# A nanobody against a gammaproteobacterial translation initiation factor

The starting design was a nanobody (VHH) that sat across the helices and adjoining loops of a translation initiation factor from Gammaproteobacteria. Nothing was measured, and all structures and effects on binding are computed predictions.

Target: MPKETRLVYSTESGRFRSDSASSHPVNPDDSVCRVRRETKGRGGKEATVVWDVPGGEAELKSLGKAIKQRLGTGGSVKDGQIVIQGDHVEPILSFLKDKGFQAKKAGG

Starting design: QLQLVESGGGLVQAGGSLRLSCTASGSSFWMGWFRQGPGKEREFVAVINVITGRTYYVDSVKGRFTISRDNAKNTLYLQMNSLKSEDTAVYYCAADSPASITVDYWGKGTRVTVSS

Here is the predicted structure of the unmutated complex.
């Protein structure tokens, strides 16, 4: 089956998911979210920054709220970016992919 | 608290068309349609990502059914063309919750009957 490695819904778990190893290329409408750990200008405290999120400001705020609820941590949405307190790169990448976004860790 | 209200079901002749609607009272990232035929298990039909617009369909409906969404009205649609008797089922609107990775919300369903 052409999409056997991607499960949008599983009757056993009742969850939506997207296969991160998909061979389908990202077109312009499927922008890749970028996730990076950041410490600059924060008094030595770590944050995780997410940007290039598709959609408008309402969608960005909804996603930021969902990430905060999922991780049990604080954060804000500002200047087209989601800023989450602490170093949460890997959990945020996983969550974004489960919510149907393409996402990758950014080096800079 | 996401509420899903379906409409648009009815009786239709084989080869005909029908459009289902589902109005949502909250936010989600995935919305979709499932159906349950007489004596059968509930099965996946189609799903759309609310933000990216990406869609997925079960093979048996590809080319006949189109899922879409009107963001301004927070309304999900399923356009069903070239209907067959095996499409007879109760159709359910479904959605994830924002913070979870499971289907957490279901509508009451709308009945579609395809007669030959």
């Amino acid at each position: 089956m052409p999409k056997e490695t991607r499960l949008v819904y599983s009757t056993e778990s009742g969850r939506f998911r997207s296969d991160s190893a998909s061979s389908h290329p990202v077109n312009p409408d499927d922008s890749v979210c970028r996730v990076r750990r950041e410490t600059k200008g924060r008094g030595g405290k770590e944050a995780t920054v997410v940007w290039d999120v598709p959609g408008g400001e309402a969608e960005l705020k909804s996603l930021g709220k969902a990430i905060k609820q999922r991780l049990g941590t604080g954060g804000s949405v500002k200047d087209g970016q989601i800023v989450i307190q602490g170093d949460h790169v890997e959990p945020i990448l996983s969550f974004l992919k489960d919510k149907g976004f393409q996402a990758k860790k950014a080096g800079g | 608290q996401l509420q899903l209200v379906e409409s648009g079901g009815g009786l239709v002749q084989a080869g005909g068309s029908l459009r289902l609607s589902c109005t949502a009272s909250g936010s989600s990232f995935w919305m979709g349609w499932f159906r349950q035929g007489p004596g059968k298990e509930r099965e996946f039909v189609a799903v759309i990502n609310v933000i990216t617009g990406r869609t997925y369909y079960v093979d048996s409906v590809k080319g006949r059914f189109t899922i879409s969404r009107d963001n301004a009205k927070n309304t999900l649609y399923l356009q069903m063309n070239s209907l067959k008797s095996e499409d007879t089922a109760v159709y359910y609107c479904a959605a994830d919750s924002p913070a979870s990775i499971t289907v957490d919300y279901w509508g009451k369903g709308t009945r579609v009957t395809v007669s030959s």

Numbering runs sequentially along each chain, without an antibody scheme. The interface centred on target Lys99, which formed a salt bridge with binder Asp96 and hydrogen bonds to the backbone of binder Ser97, Pro98 and Ser100. The binder's Phe29 and Trp30 also lay against this lysine, while its Ile51 and Thr52 rested on target Phe101.

## 1. Val47 to Leu and Thr52 to Asp

Swapping binder Val47 to Leu and Thr52 to Asp gave a predicted loss against the starting design. The old residues had touched target Val8 and Phe101, respectively, and the variant could not be placed reliably. A charge beside the aromatic ring may have been costly, but neither swap was tested alone.

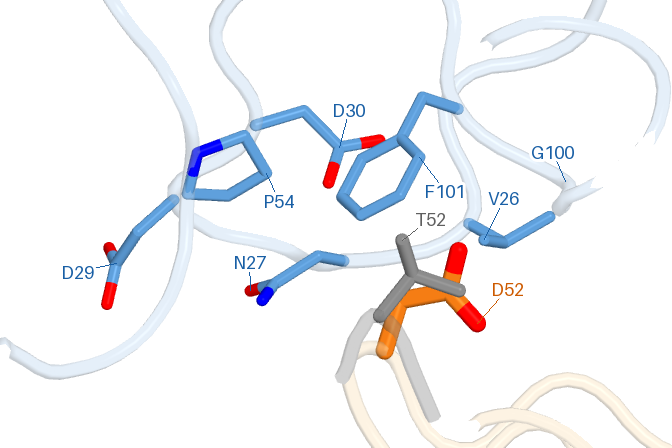
Thr52 to Asp, with the old side chain gray, the new one orange and target residues, including Asp29, Asp30 and Phe101, blue. Only one of the repeated predictions is pictured each time, with dashes for its possible hydrogen bonds; the text follows the consensus of the predictions, so the two can differ.

## 2. Asp96 to Ile and Pro98 to Asp

Changing binder Asp96 to Ile and Pro98 to Asp left predicted binding about level, and the pair was not kept. Both positions lost their bonds to target Lys99, and the nanobody sat differently, with its Asp98 against target Gly56 and near the like charge of Glu59. The tie therefore said little about the original pose.

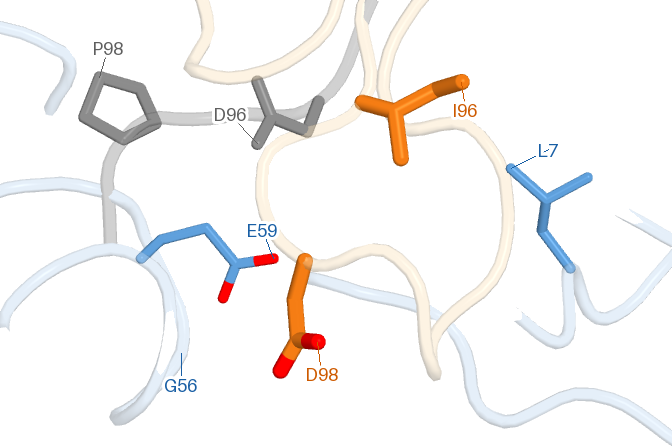
Asp96 to Ile and Pro98 to Asp near target Leu7, Gly56 and Glu59, with the old binder laid onto the new pose.

## 3. Asp96 to Met

Binder Asp96 to Met made a poorer predicted binder. Methionine cannot form the salt bridge to target Lys99, and no dependable pose emerged, suggesting that the charge pair helped hold the original arrangement.

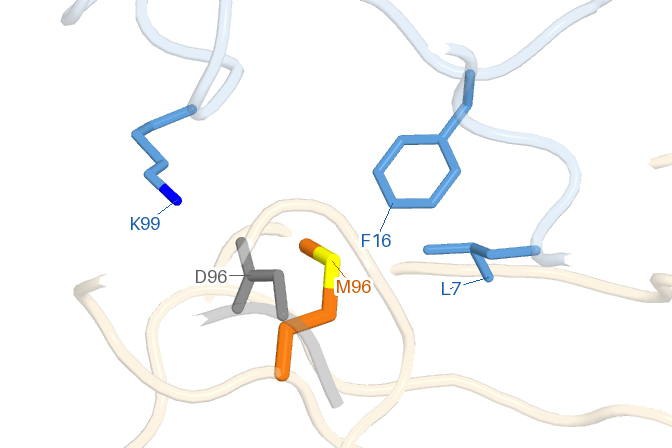
Asp96 to Met beside target Leu7, Phe16 and Lys99.

## 4. Ile51 to Val and Pro98 to Ile

Together, binder Ile51 to Val and Pro98 to Ile brought a predicted loss. Ile51 had fitted against target Pro54, Glu59 and Phe101, and the proline's backbone had bonded to target Lys99. The variant's placement was uncertain; a smaller nonpolar surface or a looser loop could have been responsible.

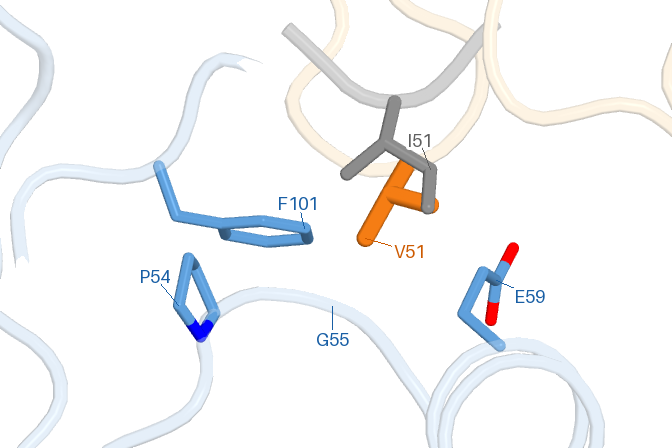
Ile51 to Val beside target Pro54, Glu59 and Phe101.

## 5. Trp30 to Val

Binder Trp30 to Val produced a predicted gain and was carried forward. Tryptophan had hydrogen-bonded to the backbone of target Asp98 and Lys99, whereas valine simply nestled against target Leu7 and Lys99. The nanobody shifted, bringing its Phe34 onto target Thr5 and Leu7, while its Phe29 exchanged target Phe101 for Ser62. The compact side chain probably made room for the target's N-terminal segment.

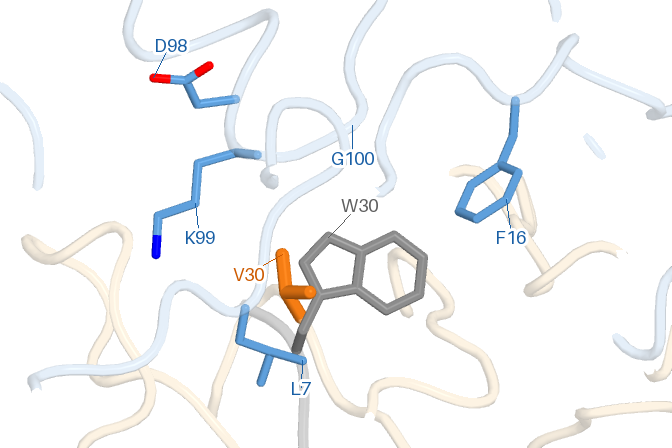
Trp30 to Val among target Leu7, Asp98, Lys99 and Gly100.

## 6. Phe29 to Leu

With binder Phe29 changed to Leu, predicted binding roughly matched the best design so far, which stayed in place. Leucine kept the contact with target Lys99 but not those with Ser62 and Leu63. A smaller hydrophobic group apparently sufficed, perhaps helped by new contacts elsewhere.

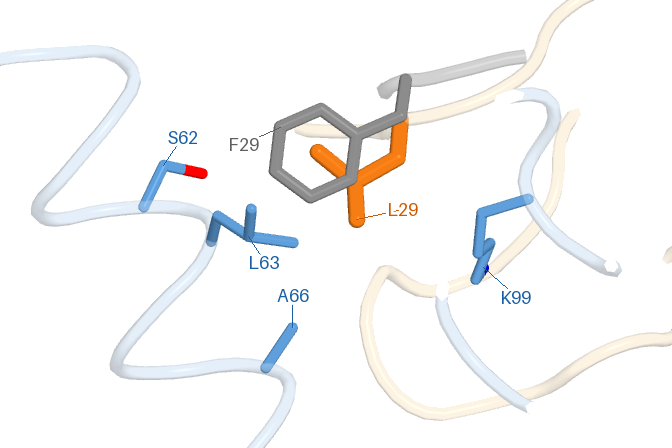
Phe29 to Leu facing target Ser62, Leu63, Ala66 and Lys99.

## 7. Asn49 to Gly and Thr52 to Ser

Binder Asn49 to Gly with Thr52 to Ser made little predicted difference and was set aside. Glycine gave up the asparagine's hydrogen bonds to target Tyr9 and Lys99. Serine stayed on target Phe101 and bonded to the neighbouring Gly100 backbone, possibly compensating.

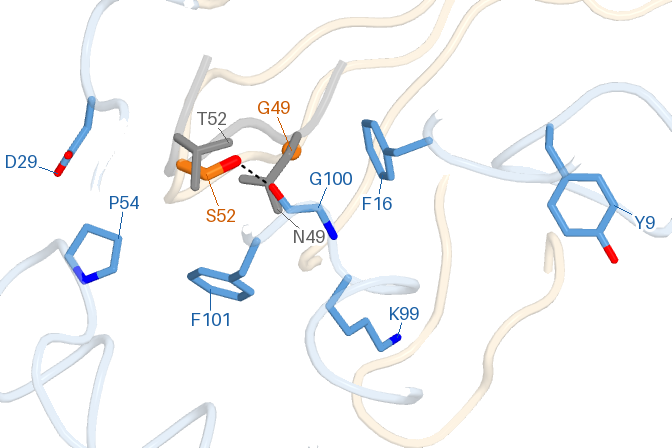
Asn49 to Gly and Thr52 to Ser near target Tyr9, Lys99, Gly100 and Phe101.

## 8. Phe29 to Asp

Swapping binder Phe29 to Asp caused a large predicted loss. The ring had covered target Ser62, Leu63 and Lys99, and the variant found no convincing pose. Since leucine was tolerated, the likely cost was putting a carboxylate against a largely nonpolar helical surface.

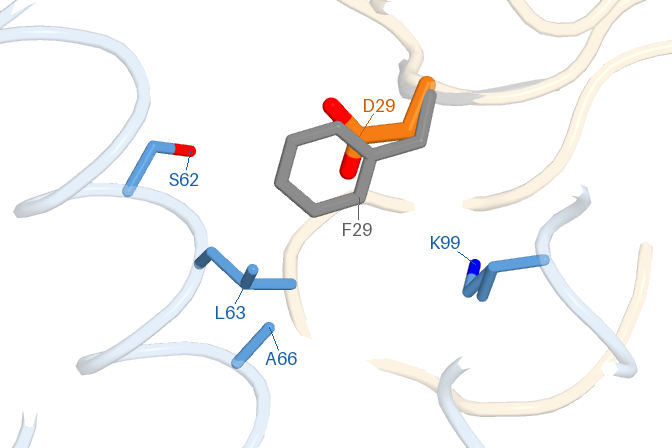
Phe29 to Asp near target Ser62, Leu63 and Lys99, with the variant laid onto the earlier pose.

## 9. Thr55 to Lys

Binder Thr55 to Lys was essentially neutral for predicted binding and was not retained. Threonine had grazed target Tyr9, and lysine only brushed target Phe16. This position seemed peripheral enough to accept a long, charged side chain.

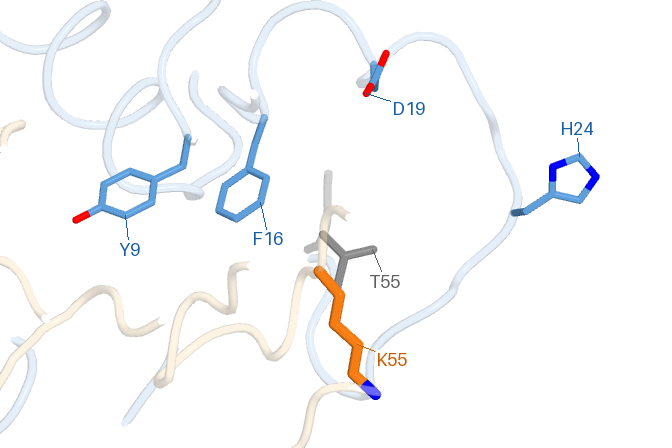
Thr55 to Lys near target Tyr9, Phe16 and Asp19.

## 10. Thr52 to Ser

On its own, binder Thr52 to Ser scarcely altered predicted binding, so threonine stayed. Its packing against target Phe101 gave way to glancing contacts, suggesting that the extra methyl group contributed little.

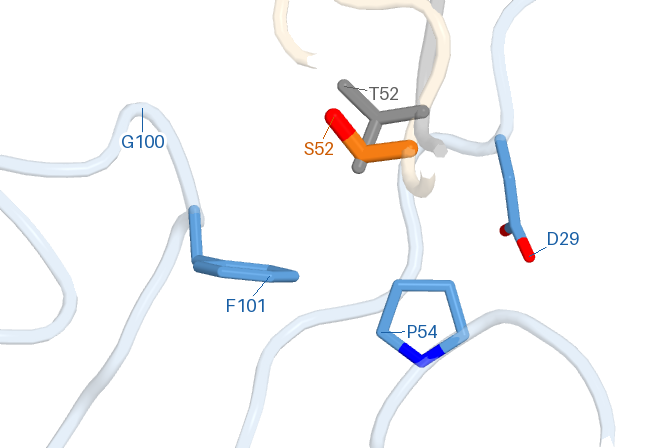
Thr52 to Ser beside target Asp29, Pro54, Gly100 and Phe101.

## 11. Val30 to Met and Ala94 to Leu

The nanobody carrying Val30 to Met and Ala94 to Leu was a poorer predicted binder. Methionine kept target Lys99 but lost Leu7, and the new leucine found no stable partner where alanine had skimmed target Leu7. The pose moved, and binder Asn49 let go of target Tyr9. Added bulk at either position may have displaced the target's N-terminal segment.

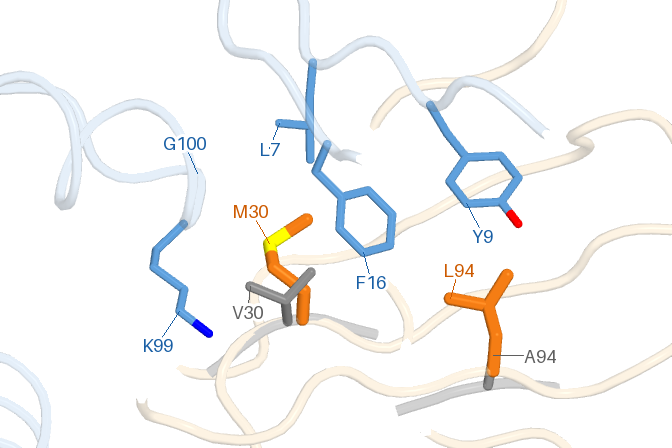
Val30 to Met and Ala94 to Leu near target Leu7, Tyr9 and Lys99.

## 12. Ile101 to Val

Shortening binder Ile101 to Val left predicted binding much the same, and isoleucine remained. Valine lost the backbone hydrogen bond with target Leu7 and the contact with Val8, but still met target Arg70, Phe95 and Asp98. That helical packing may have been the more important part.

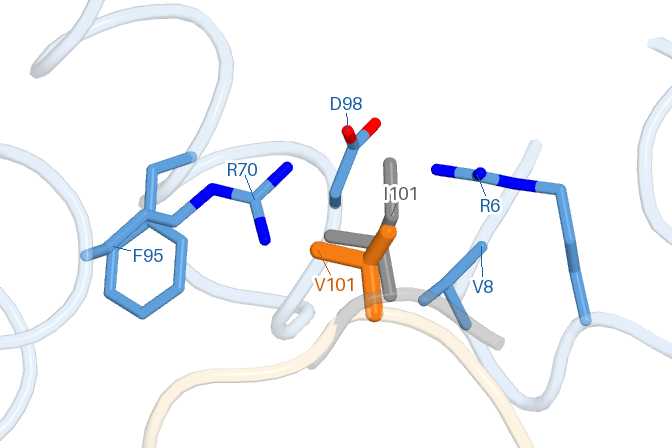
Ile101 to Val among target Val8, Arg70, Phe95 and Asp98.

## 13. Val30 to Gln and Ser100 to Asp

Combining binder Val30 to Gln with Ser100 to Asp led to a large predicted loss. No well-defined complex resulted. Glutamine put a polar group where valine had met target Leu7, and aspartate added charge to the loop holding target Lys99; either could have done the harm.

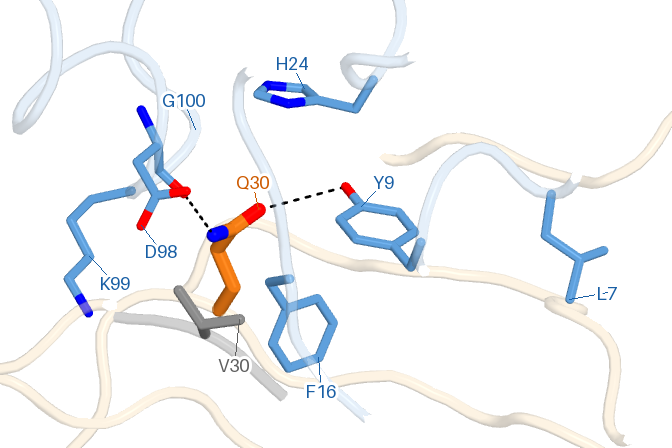
Val30 to Gln near target Leu7, Tyr9 and Lys99.

## 14. Phe29 to Trp and Asp96 to Phe

Binder Phe29 to Trp and Asp96 to Phe made a far poorer predicted binder. Both old residues had engaged target Lys99, and the variant's position could not be settled. Loss of the salt bridge and crowding by larger rings were plausible causes that this trial could not separate.

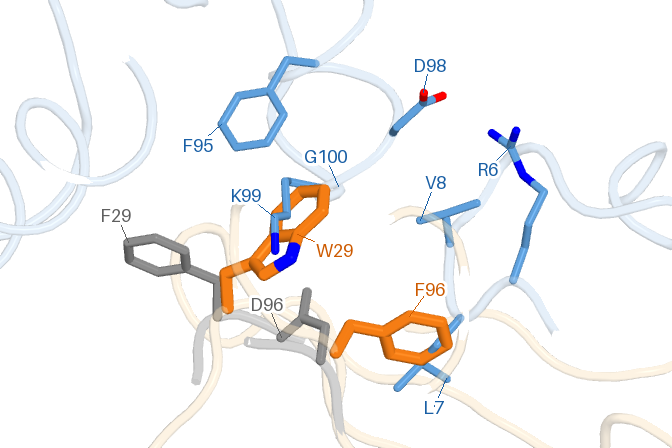
Phe29 to Trp and Asp96 to Phe near target Leu7, Phe95 and Lys99, with the variant laid onto the earlier pose.

## 15. Arg54 to Tyr and Val103 to Phe

Swapping binder Arg54 to Tyr and Val103 to Phe gave a predicted gain, and both were carried forward. As the pose shifted, position 54 traded target Tyr9 and Gln102 for Phe16 and Arg17, while position 103 moved from target Thr5 and Leu7 to Tyr9. Packing between aromatic rings may have helped at either site.

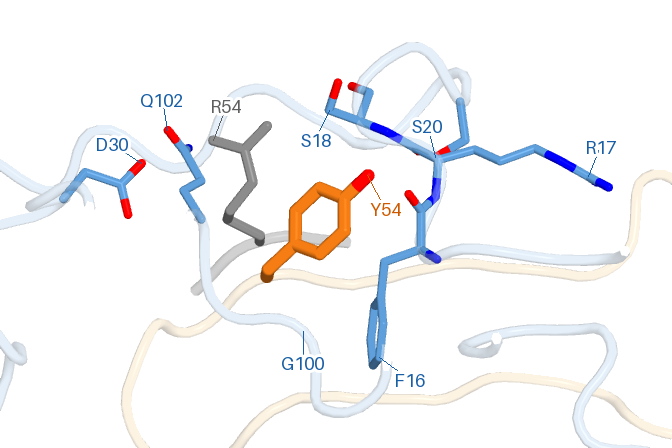
Arg54 to Tyr near target Phe16, Arg17 and Gln102.

## 16. Tyr54 to Arg and Ser97 to Gly

Binder Tyr54 to Arg with Ser97 to Gly yielded a better predicted binder, which became the best design so far. The restored arginine lay against target Phe16 and Gln102 and hydrogen-bonded to the backbone of target Asp29. Glycine preserved serine's backbone bond to target Lys99. The gain might have come from arginine's reach, an easier turn at glycine, or both.

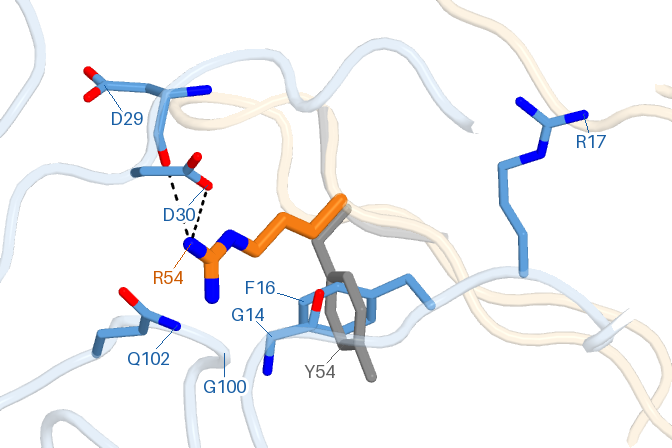
Tyr54 to Arg near target Phe16, Asp29 and Gln102.

## 17. Ile51 to Phe and Thr102 to Asp

When binder Ile51 went to Phe and Thr102 to Asp, the predicted loss was large. In a shifted pose, phenylalanine kept target Glu59 and Phe101 but missed Pro54, and aspartate lost threonine's hold on target Thr5 and Arg6. The ring may have fitted poorly, or the carboxylate may have favored water.

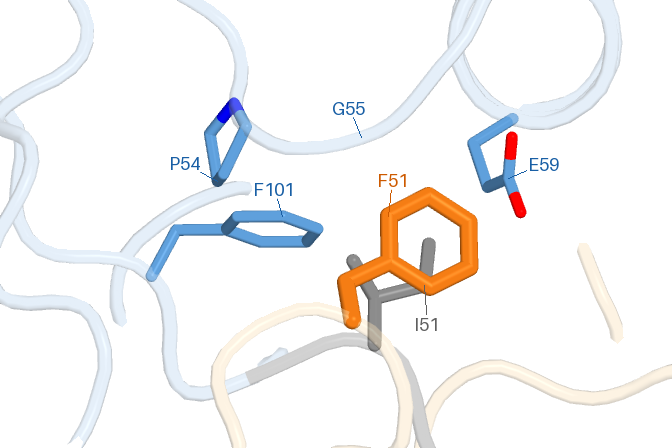
Ile51 to Phe beside target Pro54, Glu59 and Phe101.

## 18. Ile101 to Gln

The single swap of binder Ile101 to Gln gave a much poorer predicted binder. Yet glutamine retained most of the old contacts and added hydrogen bonds to target Arg70 and Asp98, so the contacts alone did not explain the result. Perhaps those bonds failed to repay the cost of stripping water from the amide.

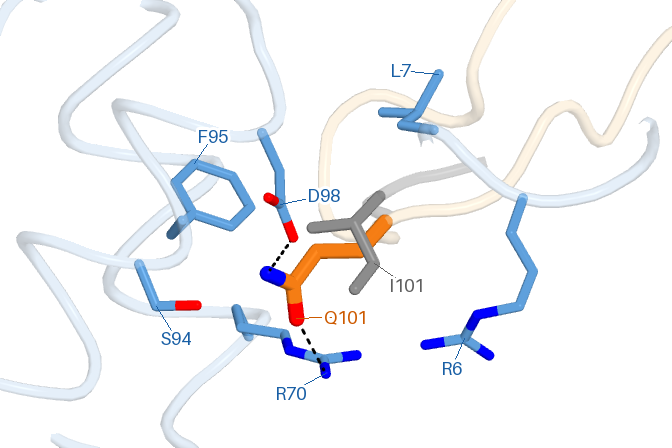
Ile101 to Gln among target Arg70, Phe95 and Asp98.

## 19. Val30 to Met and Ser100 to Asp

Pairing binder Val30 to Met with Ser100 to Asp produced a large predicted loss. Aspartate gained a salt bridge to target Arg6, but methionine again lost target Leu7, and the pose shifted, with binder Ile101 leaving target Arg70 and Phe95. The lost packing apparently outweighed the new charge pair, although neither swap was isolated.

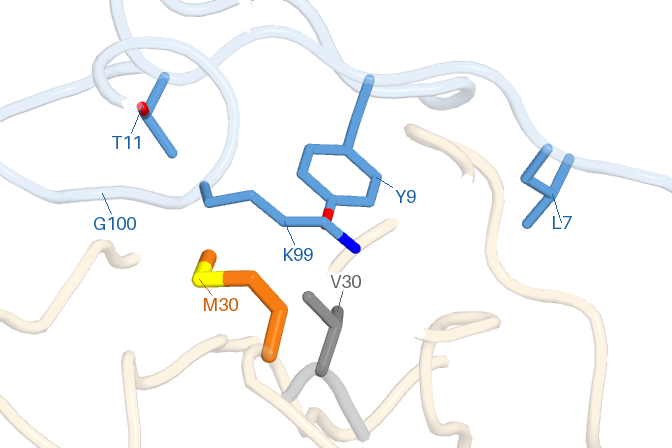
Val30 to Met near target Leu7, Tyr9 and Lys99.

## The final design and what the target favors

The design from trial 16 ranked highest, differing from the start by Trp30 to Val, Ser97 to Gly and Val103 to Phe. It was a far better predicted binder than the start, with an interface modelled at moderate confidence.

Final design: QLQLVESGGGLVQAGGSLRLSCTASGSSFVMGWFRQGPGKEREFVAVINVITGRTYYVDSVKGRFTISRDNAKNTLYLQMNSLKSEDTAVYYCAADGPASITFDYWGKGTRVTVSS

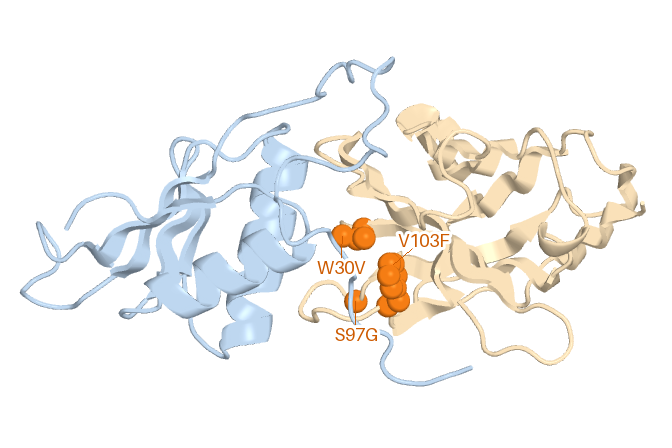
The whole final complex, with the target pale blue, the binder pale orange and side chains that differ from the start as orange spheres.

The predictions favored a binder that surrounded target Lys99, offering an acidic side chain at position 96 and backbone hydrogen bonds from positions 97, 98 and 100. Around this centre they preferred nonpolar binder residues: Phe or Leu at 29, compact Val at 30 against target Leu7, and Ile or Val at 101 against target Arg70 and Phe95. The binder's Ile51, Arg54, Gly97, Thr102 and Phe103 were supported only by paired swaps, while its positions 52 and 55 tolerated Ser and Lys, respectively.

The clearest things to avoid in the binder were Asp at 29, Gln at 101, bulky Trp at 30 and, in this pose, removal of the charge at 96. Every variant with Met at 30 or Asp at 100 also lost ground, though always alongside another swap. Well-fitted nonpolar packing generally served predicted binding better than an extra hydrogen bond or salt bridge.